Mutating a nanobody against a bacterial monooxygenase

The target was an antibiotic biosynthesis monooxygenase from a Geodermatophilaceae bacterium.

Target sequence: MIIVLAQASARPEHRDALAEALTRASVTSRNDPGCLAYSFHSDVEDANAFTSIERWENREDLDAHLATPHVAELIGGLQGKVTGPPVITVYEVSSSSVVG

Starting nanobody, numbered sequentially along the chain: QVQLVESGGGLVQAGGSLRLSCAASGITLRNYDMGWYRQAPGKERELVAGIDSLGGTTYYADSVKGRFTISRDNAKNTVYLQMNSLKPEDTAVYYCAAWRIYPDFEFYWGQGTQVTVSS

A model of the two together, with the target as the first chain:
Amino acid sequence: MIIVLAQASARPEHRDALAEALTRASVTSRNDPGCLAYSFHSDVEDANAFTSIERWENREDLDAHLATPHVAELIGGLQGKVTGPPVITVYEVSSSSVVG
Amino acid sequence: QVQLVESGGGLVQAGGSLRLSCAASGITLRNYDMGWYRQAPGKERELVAGIDSLGGTTYYADSVKGRFTISRDNAKNTVYLQMNSLKPEDTAVYYCAAWRIYPDFEFYWGQGTQVTVSS
């Protein structure tokens, strides 16, 4: 199982447009094979900071997702709306459990 | 310094054809995914066609499927868009783009080339 955090900051004048694009990307990405969870989150201390939290069955499914046209469209649409390149961190999970 | 330079745009009558070229310098396109985006006046830039770095997978927007063909020539460091059966709705500035996510995120735009399809 793979966890991915993708982090990007909106330029303030494009924050709402970016949030809308990230909402559409989340809906579409949940339908990609191997996607177990996918959502974007705004930082409560910085409304311009967005982080995805994603779970994927395996690296192959993540790589296939990243090669889809809808990801290409999202990547192109970020241009001019973000303050810098997104930072994408992939975690390979060795174990997990629920507390409680 | 990375540059993507489009050529081949122009004015064409509906039903006609154009071939766009995008030549890259400063990067080796074999290692990048590539795409053609377009932007009509007052609209957002949209992905029209894409081709992955391995050259095995292509993408086309529904509005152009069957009429447009993307291809790459890694030896010439160039990507092409063959546009057939052009419609007035295809009128836009067309942008070449190259990107990769690994090892670090990179994305580059070309300068754009105008395509105008008259009825």

All structures and outcomes here were computed, and none was tested in the laboratory.

1. The first mutant changed G to R at position 55, in the binder's CDR2, and came out ahead of the starting design in the prediction. Glycine had made no lasting contact, whereas arginine formed a salt bridge with target E60. Binder Y59 also picked up target A72, and binder W99 picked up target I75. A side chain long enough to reach the target probably helped. This mutant became the working design.

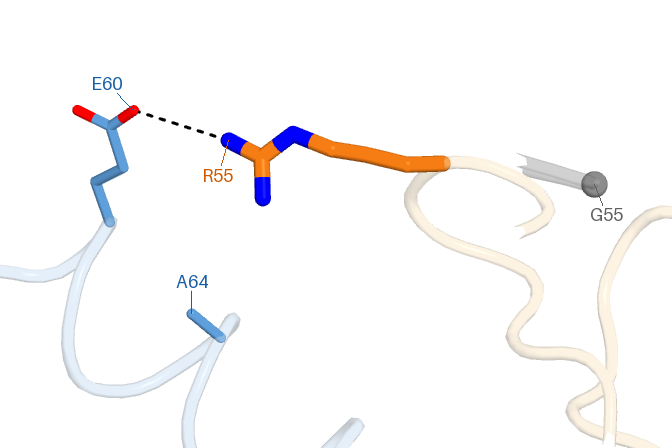
G to R at binder position 55 near target E60 and A64, with the old binder overlaid on the new pose, the old residue in gray, the new in orange and the target's residues in blue. In every panel, a dashed line is a polar contact in that particular model; the text follows the consensus of the predictions, so the two can differ.

2. Changing R to F at position 55 left the prediction about level with the working design. The salt bridge to target E60 gave way to packing against D63, A64 and A67. Positive charge was therefore apparently not essential, since an aromatic ring served about as well. Arginine stayed.

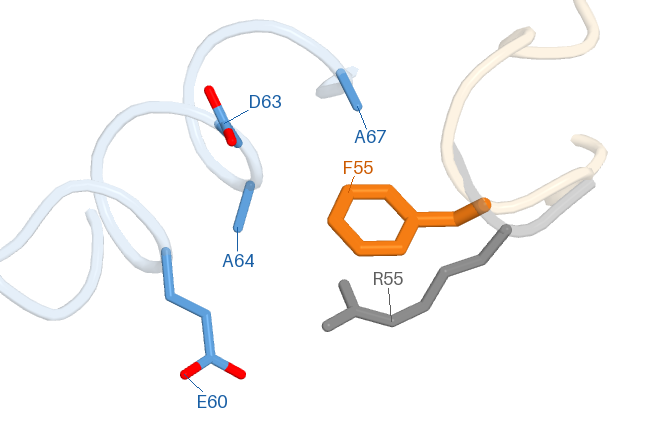
R to F at binder position 55, with target E60, D63, A64 and A67.

3. With F to I at position 105, in CDR3, the mutant came out far behind in the prediction. Phenylalanine had rested against target I75, P85 and P86, while the isoleucine mutant could not be placed reliably. Both residues are hydrophobic, so the loss suggests that this patch needed the size or flat shape of the ring. The mutation was dropped.

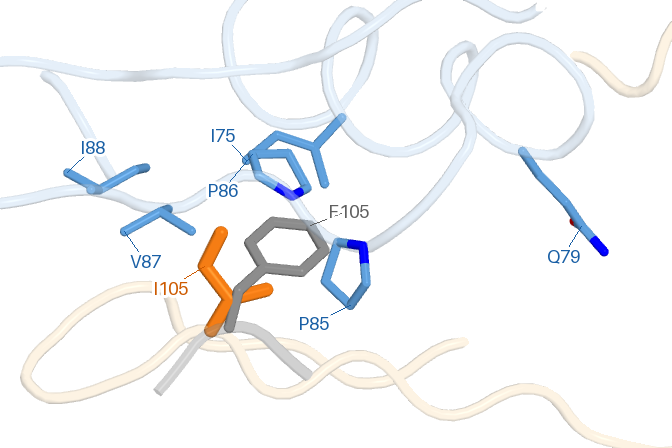
F to I at binder position 105, with target I75, Q79 and P85 to I88.

4. The mutation F to W at position 105 put the design far behind in the prediction. Tryptophan kept target I75, P85 and P86 and added I88, but binder Y102 lost its hold on target L66. The larger ring may have disturbed the fit of its own loop, and phenylalanine was retained.

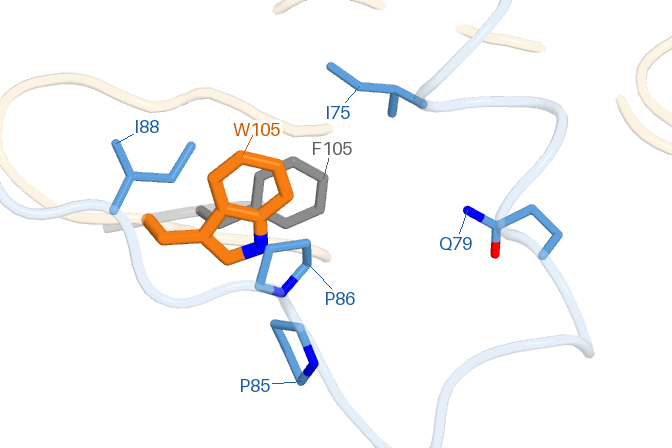
F to W at binder position 105, with target I75, Q79, P85, P86 and I88.

5. Replacing I with M at position 101, in CDR3, made no real difference to the prediction. Methionine lay against target L66 and I75, just as isoleucine had. These nonpolar helix residues seemed to accept a flexible chain as readily as a branched one. The working design was unchanged.

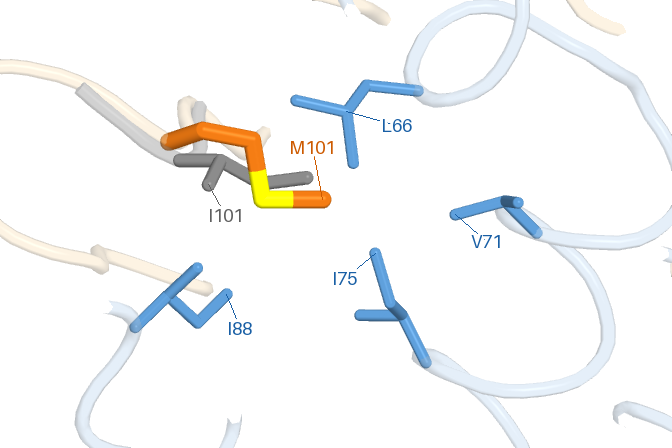
I to M at binder position 101, with target L66, V71, I75 and I88.

6. A mutant with Y to V at position 59, in CDR2, came out behind in the prediction. Tyrosine had covered target P69 and A72, but valine reached only P69. Aromatic rings often stack well on proline, and the small valine probably offered a poorer surface. Tyrosine stayed.

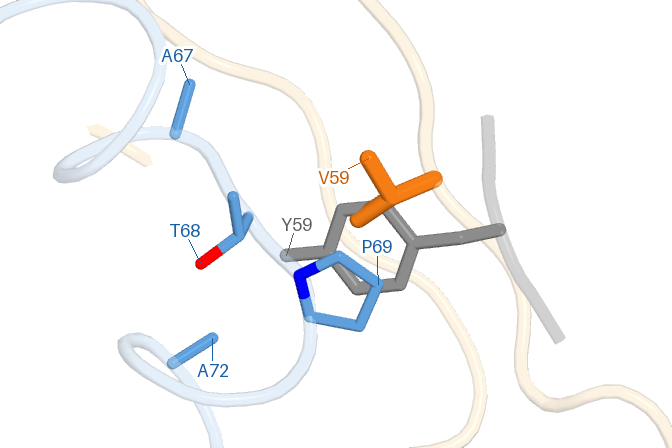
Y to V at binder position 59, with target A67, T68, P69 and A72.

7. After F to H at position 105, the design fell far behind in the prediction. Where phenylalanine had packed against target I75, P85 and P86, histidine gave no dependable model of the complex. Its smaller, more polar ring was presumably a poor match for this nonpolar patch, and it was not kept.

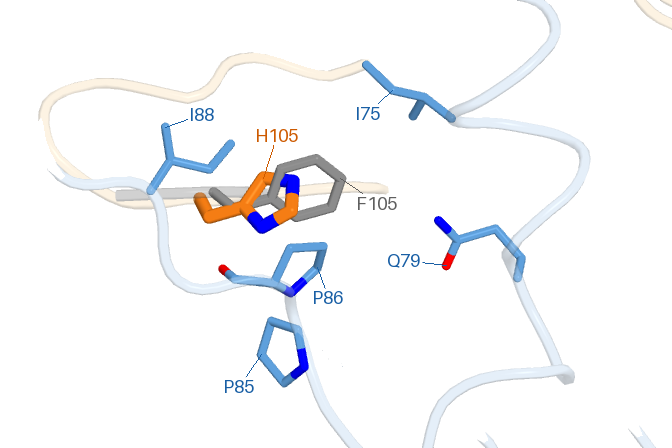
F to H at binder position 105, overlaid on the working design's pose, with target I75, Q79, P85, P86 and I88.

8. Substituting Y to D at position 59 left the mutant far behind in the prediction. Like valine, aspartate touched target P69 but not A72, although binder L47 gained a contact with target E73. The steeper fall than with valine may reflect the cost of putting a charge against a nonpolar proline ring. The working design kept tyrosine.

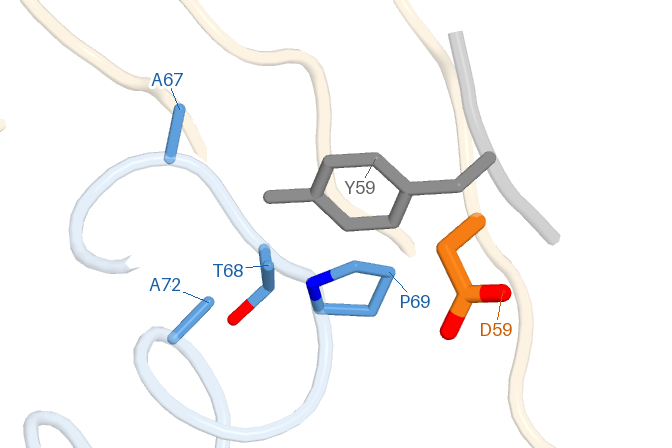
Y to D at binder position 59, with target A67, T68, P69 and A72.

9. When F was changed to T at position 107, in CDR3, the mutant came out far behind in the prediction. Phenylalanine had spread across target I75, G76 and Q79, whereas the model was unsure how the threonine version would sit. Glycine leaves a flat spot on a helix, which a ring can cover and a short, polar side chain probably cannot. The mutation was discarded.

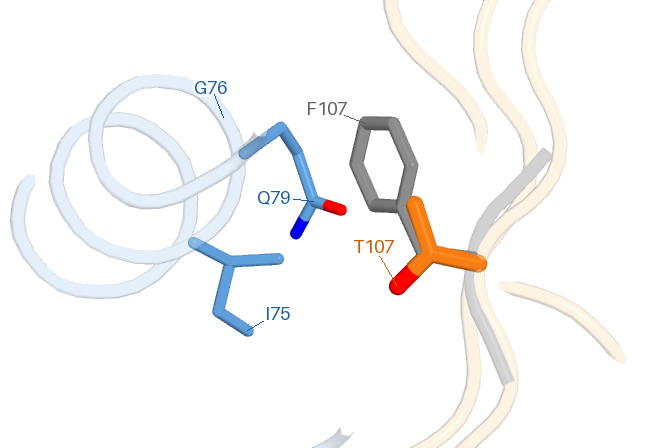
F to T at binder position 107, overlaid on the working design's pose, with target I75, G76 and Q79.

10. The mutation D to V at position 52, in CDR2, moved the design ahead in the prediction. Both residues packed against target A67, so the gain came without a new partner. A compact hydrophobic side chain likely suited alanine's methyl group better than a carboxylate, which is costly to shield from water. The working design now carried V52 and R55.

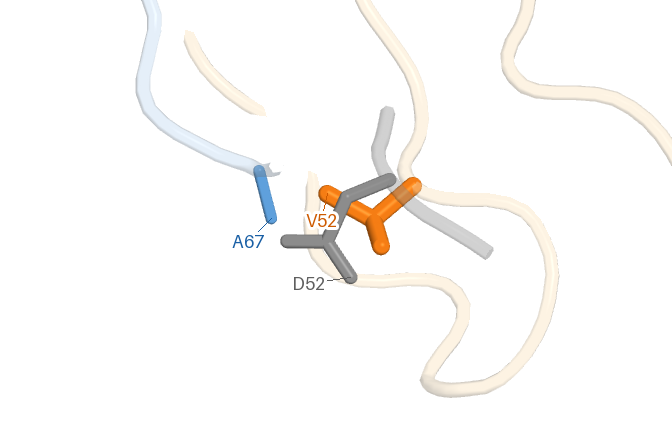
D to V at binder position 52, with target A67.

11. Changing V to M at position 52 set the mutant behind in the prediction. Methionine still met target A67, but binder Y59 lost contact with target A72. Being hydrophobic was apparently not enough here, and the longer chain may have fitted the space less well. Valine stayed.

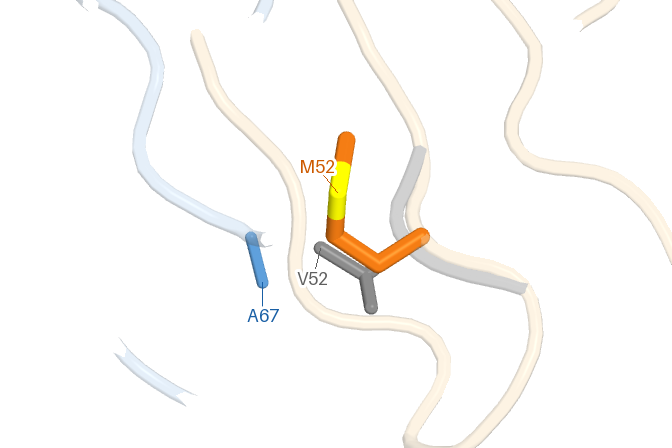
V to M at binder position 52, with target A67.

12. With F to Y at position 107, the design came out behind in the prediction. Instead of lying on target I75, G76 and Q79, the ring only grazed V82, P85 and P86. Binder F105 gained target I88, but binder I101 lost target I75, and a backbone hydrogen bond between binder L47 and target E73 disappeared. The added hydroxyl seemed to move the ring out of its seat, so phenylalanine was kept.

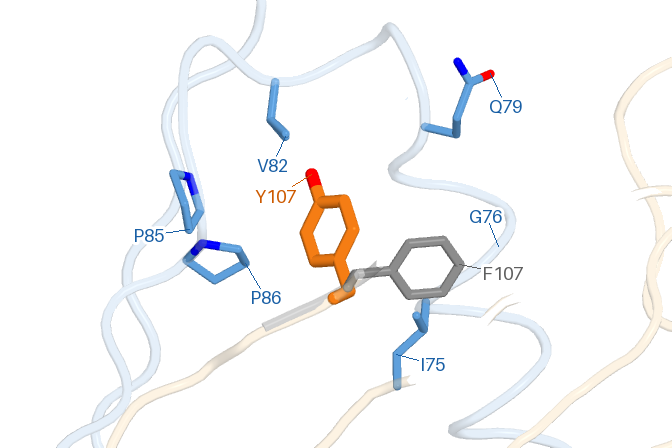
F to Y at binder position 107, with target I75, G76, Q79, V82, P85 and P86.

13. The mutation F to W at position 105, this time alongside V52, came out behind in the prediction. Tryptophan added target L78 and I88 to the existing I75, P85 and P86. Meanwhile binder I101 lost target I75, and binder Y102 lost target V90. As in mutant 4, the bigger ring appeared to gain contacts at its neighbors' expense, and it was set aside.

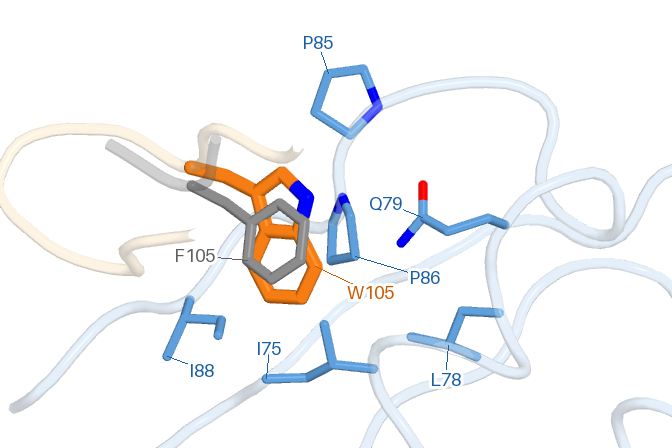
F to W at binder position 105, with target I75, L78, Q79, P85, P86 and I88.

14. Replacing W with R at position 99, in CDR3, dropped the mutant far behind in the prediction. Arginine kept tryptophan's contacts with target A72 and I75 and added a hydrogen bond to the backbone of target L66, while binder I101 lost target I75. That bond probably could not repay the loss of a broad ring and the placement of a charge on a nonpolar surface. Tryptophan remained.

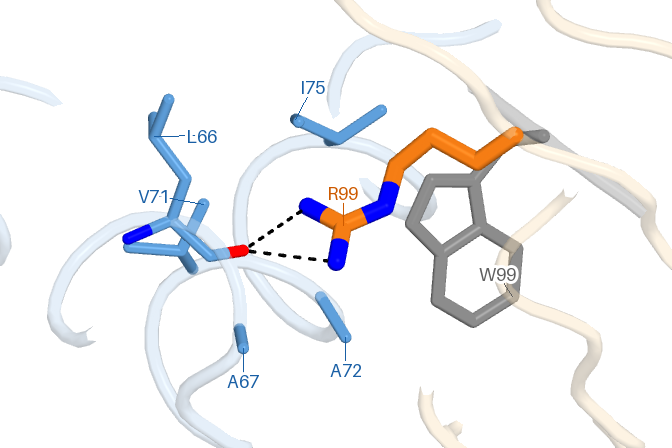
W to R at binder position 99, with target L66, A67, V71, A72 and I75.

15. A mutant with I to V at position 101 came out roughly even in the prediction. The shorter valine held target L66 but no longer reached I75. This suggests that the I75 contact from this position mattered little by itself, so its loss is unlikely to explain the setbacks in mutants 12 to 14. Isoleucine stayed.

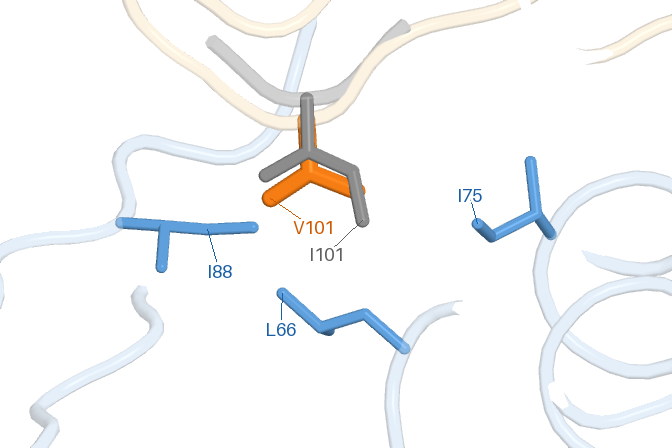
I to V at binder position 101, with target L66, I75 and I88.

16. Changing Y to L at position 102, in CDR3, put the design ahead in the prediction. Leucine kept tyrosine's contacts with target L66 and V90 and added I88, although binder Y59 lost target A72. A branched, wholly nonpolar side chain probably nested better among these aliphatic residues, where helix meets strand. L102 joined V52 and R55 in the working design.

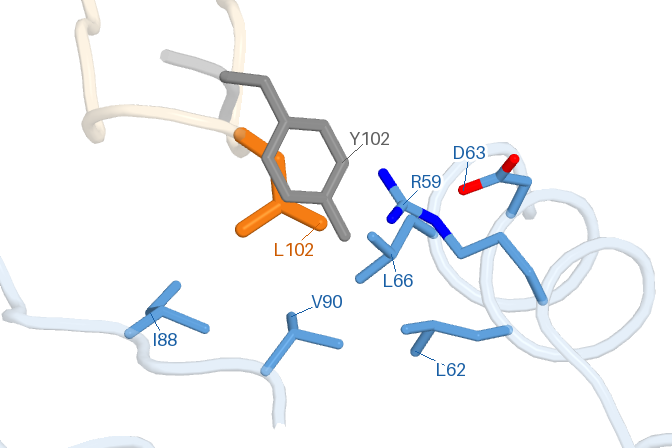
Y to L at binder position 102, with target R59, L62, D63, L66, I88 and V90.

17. With I to W at position 101, the mutant came out behind in the prediction. Tryptophan added target V71 and I88 to L66 and I75, while binder Y59 regained target A72 and binder F105 gained target I88. However, binder L102 lost target L66, I88 and V90 altogether. The bulky ring seemed to crowd out its neighbor, and isoleucine was retained.

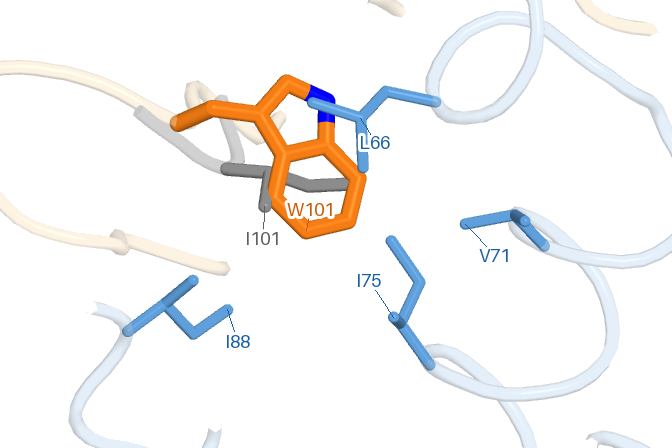
I to W at binder position 101, with target L66, V71, I75 and I88.

The best design overall was mutant 16, carrying D to V at position 52, G to R at position 55 and Y to L at position 102. It came out far ahead of the starting nanobody in the prediction, with a confidently modelled interface.

Final sequence: QVQLVESGGGLVQAGGSLRLSCAASGITLRNYDMGWYRQAPGKERELVAGIVSLRGTTYYADSVKGRFTISRDNAKNTVYLQMNSLKPEDTAVYYCAAWRILPDFEFYWGQGTQVTVSS

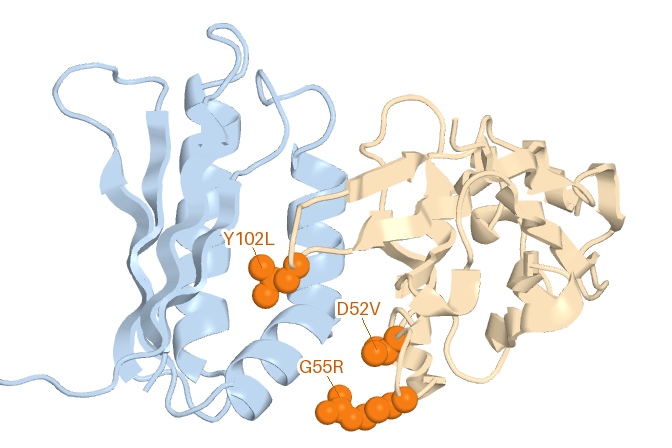
The final complex, with the target in pale blue, the binder in pale orange and the side chains that differ from the start as orange spheres.

For this target, the predictions favor a largely nonpolar binding surface with closely matched side chain sizes. Aromatic residues carried much of it: binder W99 on target A72 and I75, binder F105 on target I75, P85 and P86, binder F107 on target I75, G76 and Q79, and binder Y59 on target P69. Binder framework residues Y37, L47 and W109 also lay along the target's helical surface, with Y37 hydrogen bonded to the backbone of target A72, but they were never varied.

Between the rings, the predictions favor modest aliphatic residues: valine at binder position 52 against target A67, leucine at 102 against target L66, I88 and V90, and isoleucine, methionine or valine at 101. At binder position 55, arginine and phenylalanine did about equally well, and the salt bridge to target E60 was not among the final design's contacts.

The predictions argue against charge at binder positions 52, 59 and 99, against smaller or more polar replacements for F105 and F107, and against shrinking Y59. They also disfavor excess bulk, whether methionine at 52 or tryptophan at 101 or 105, where a larger side chain came with lost contacts for its neighbors.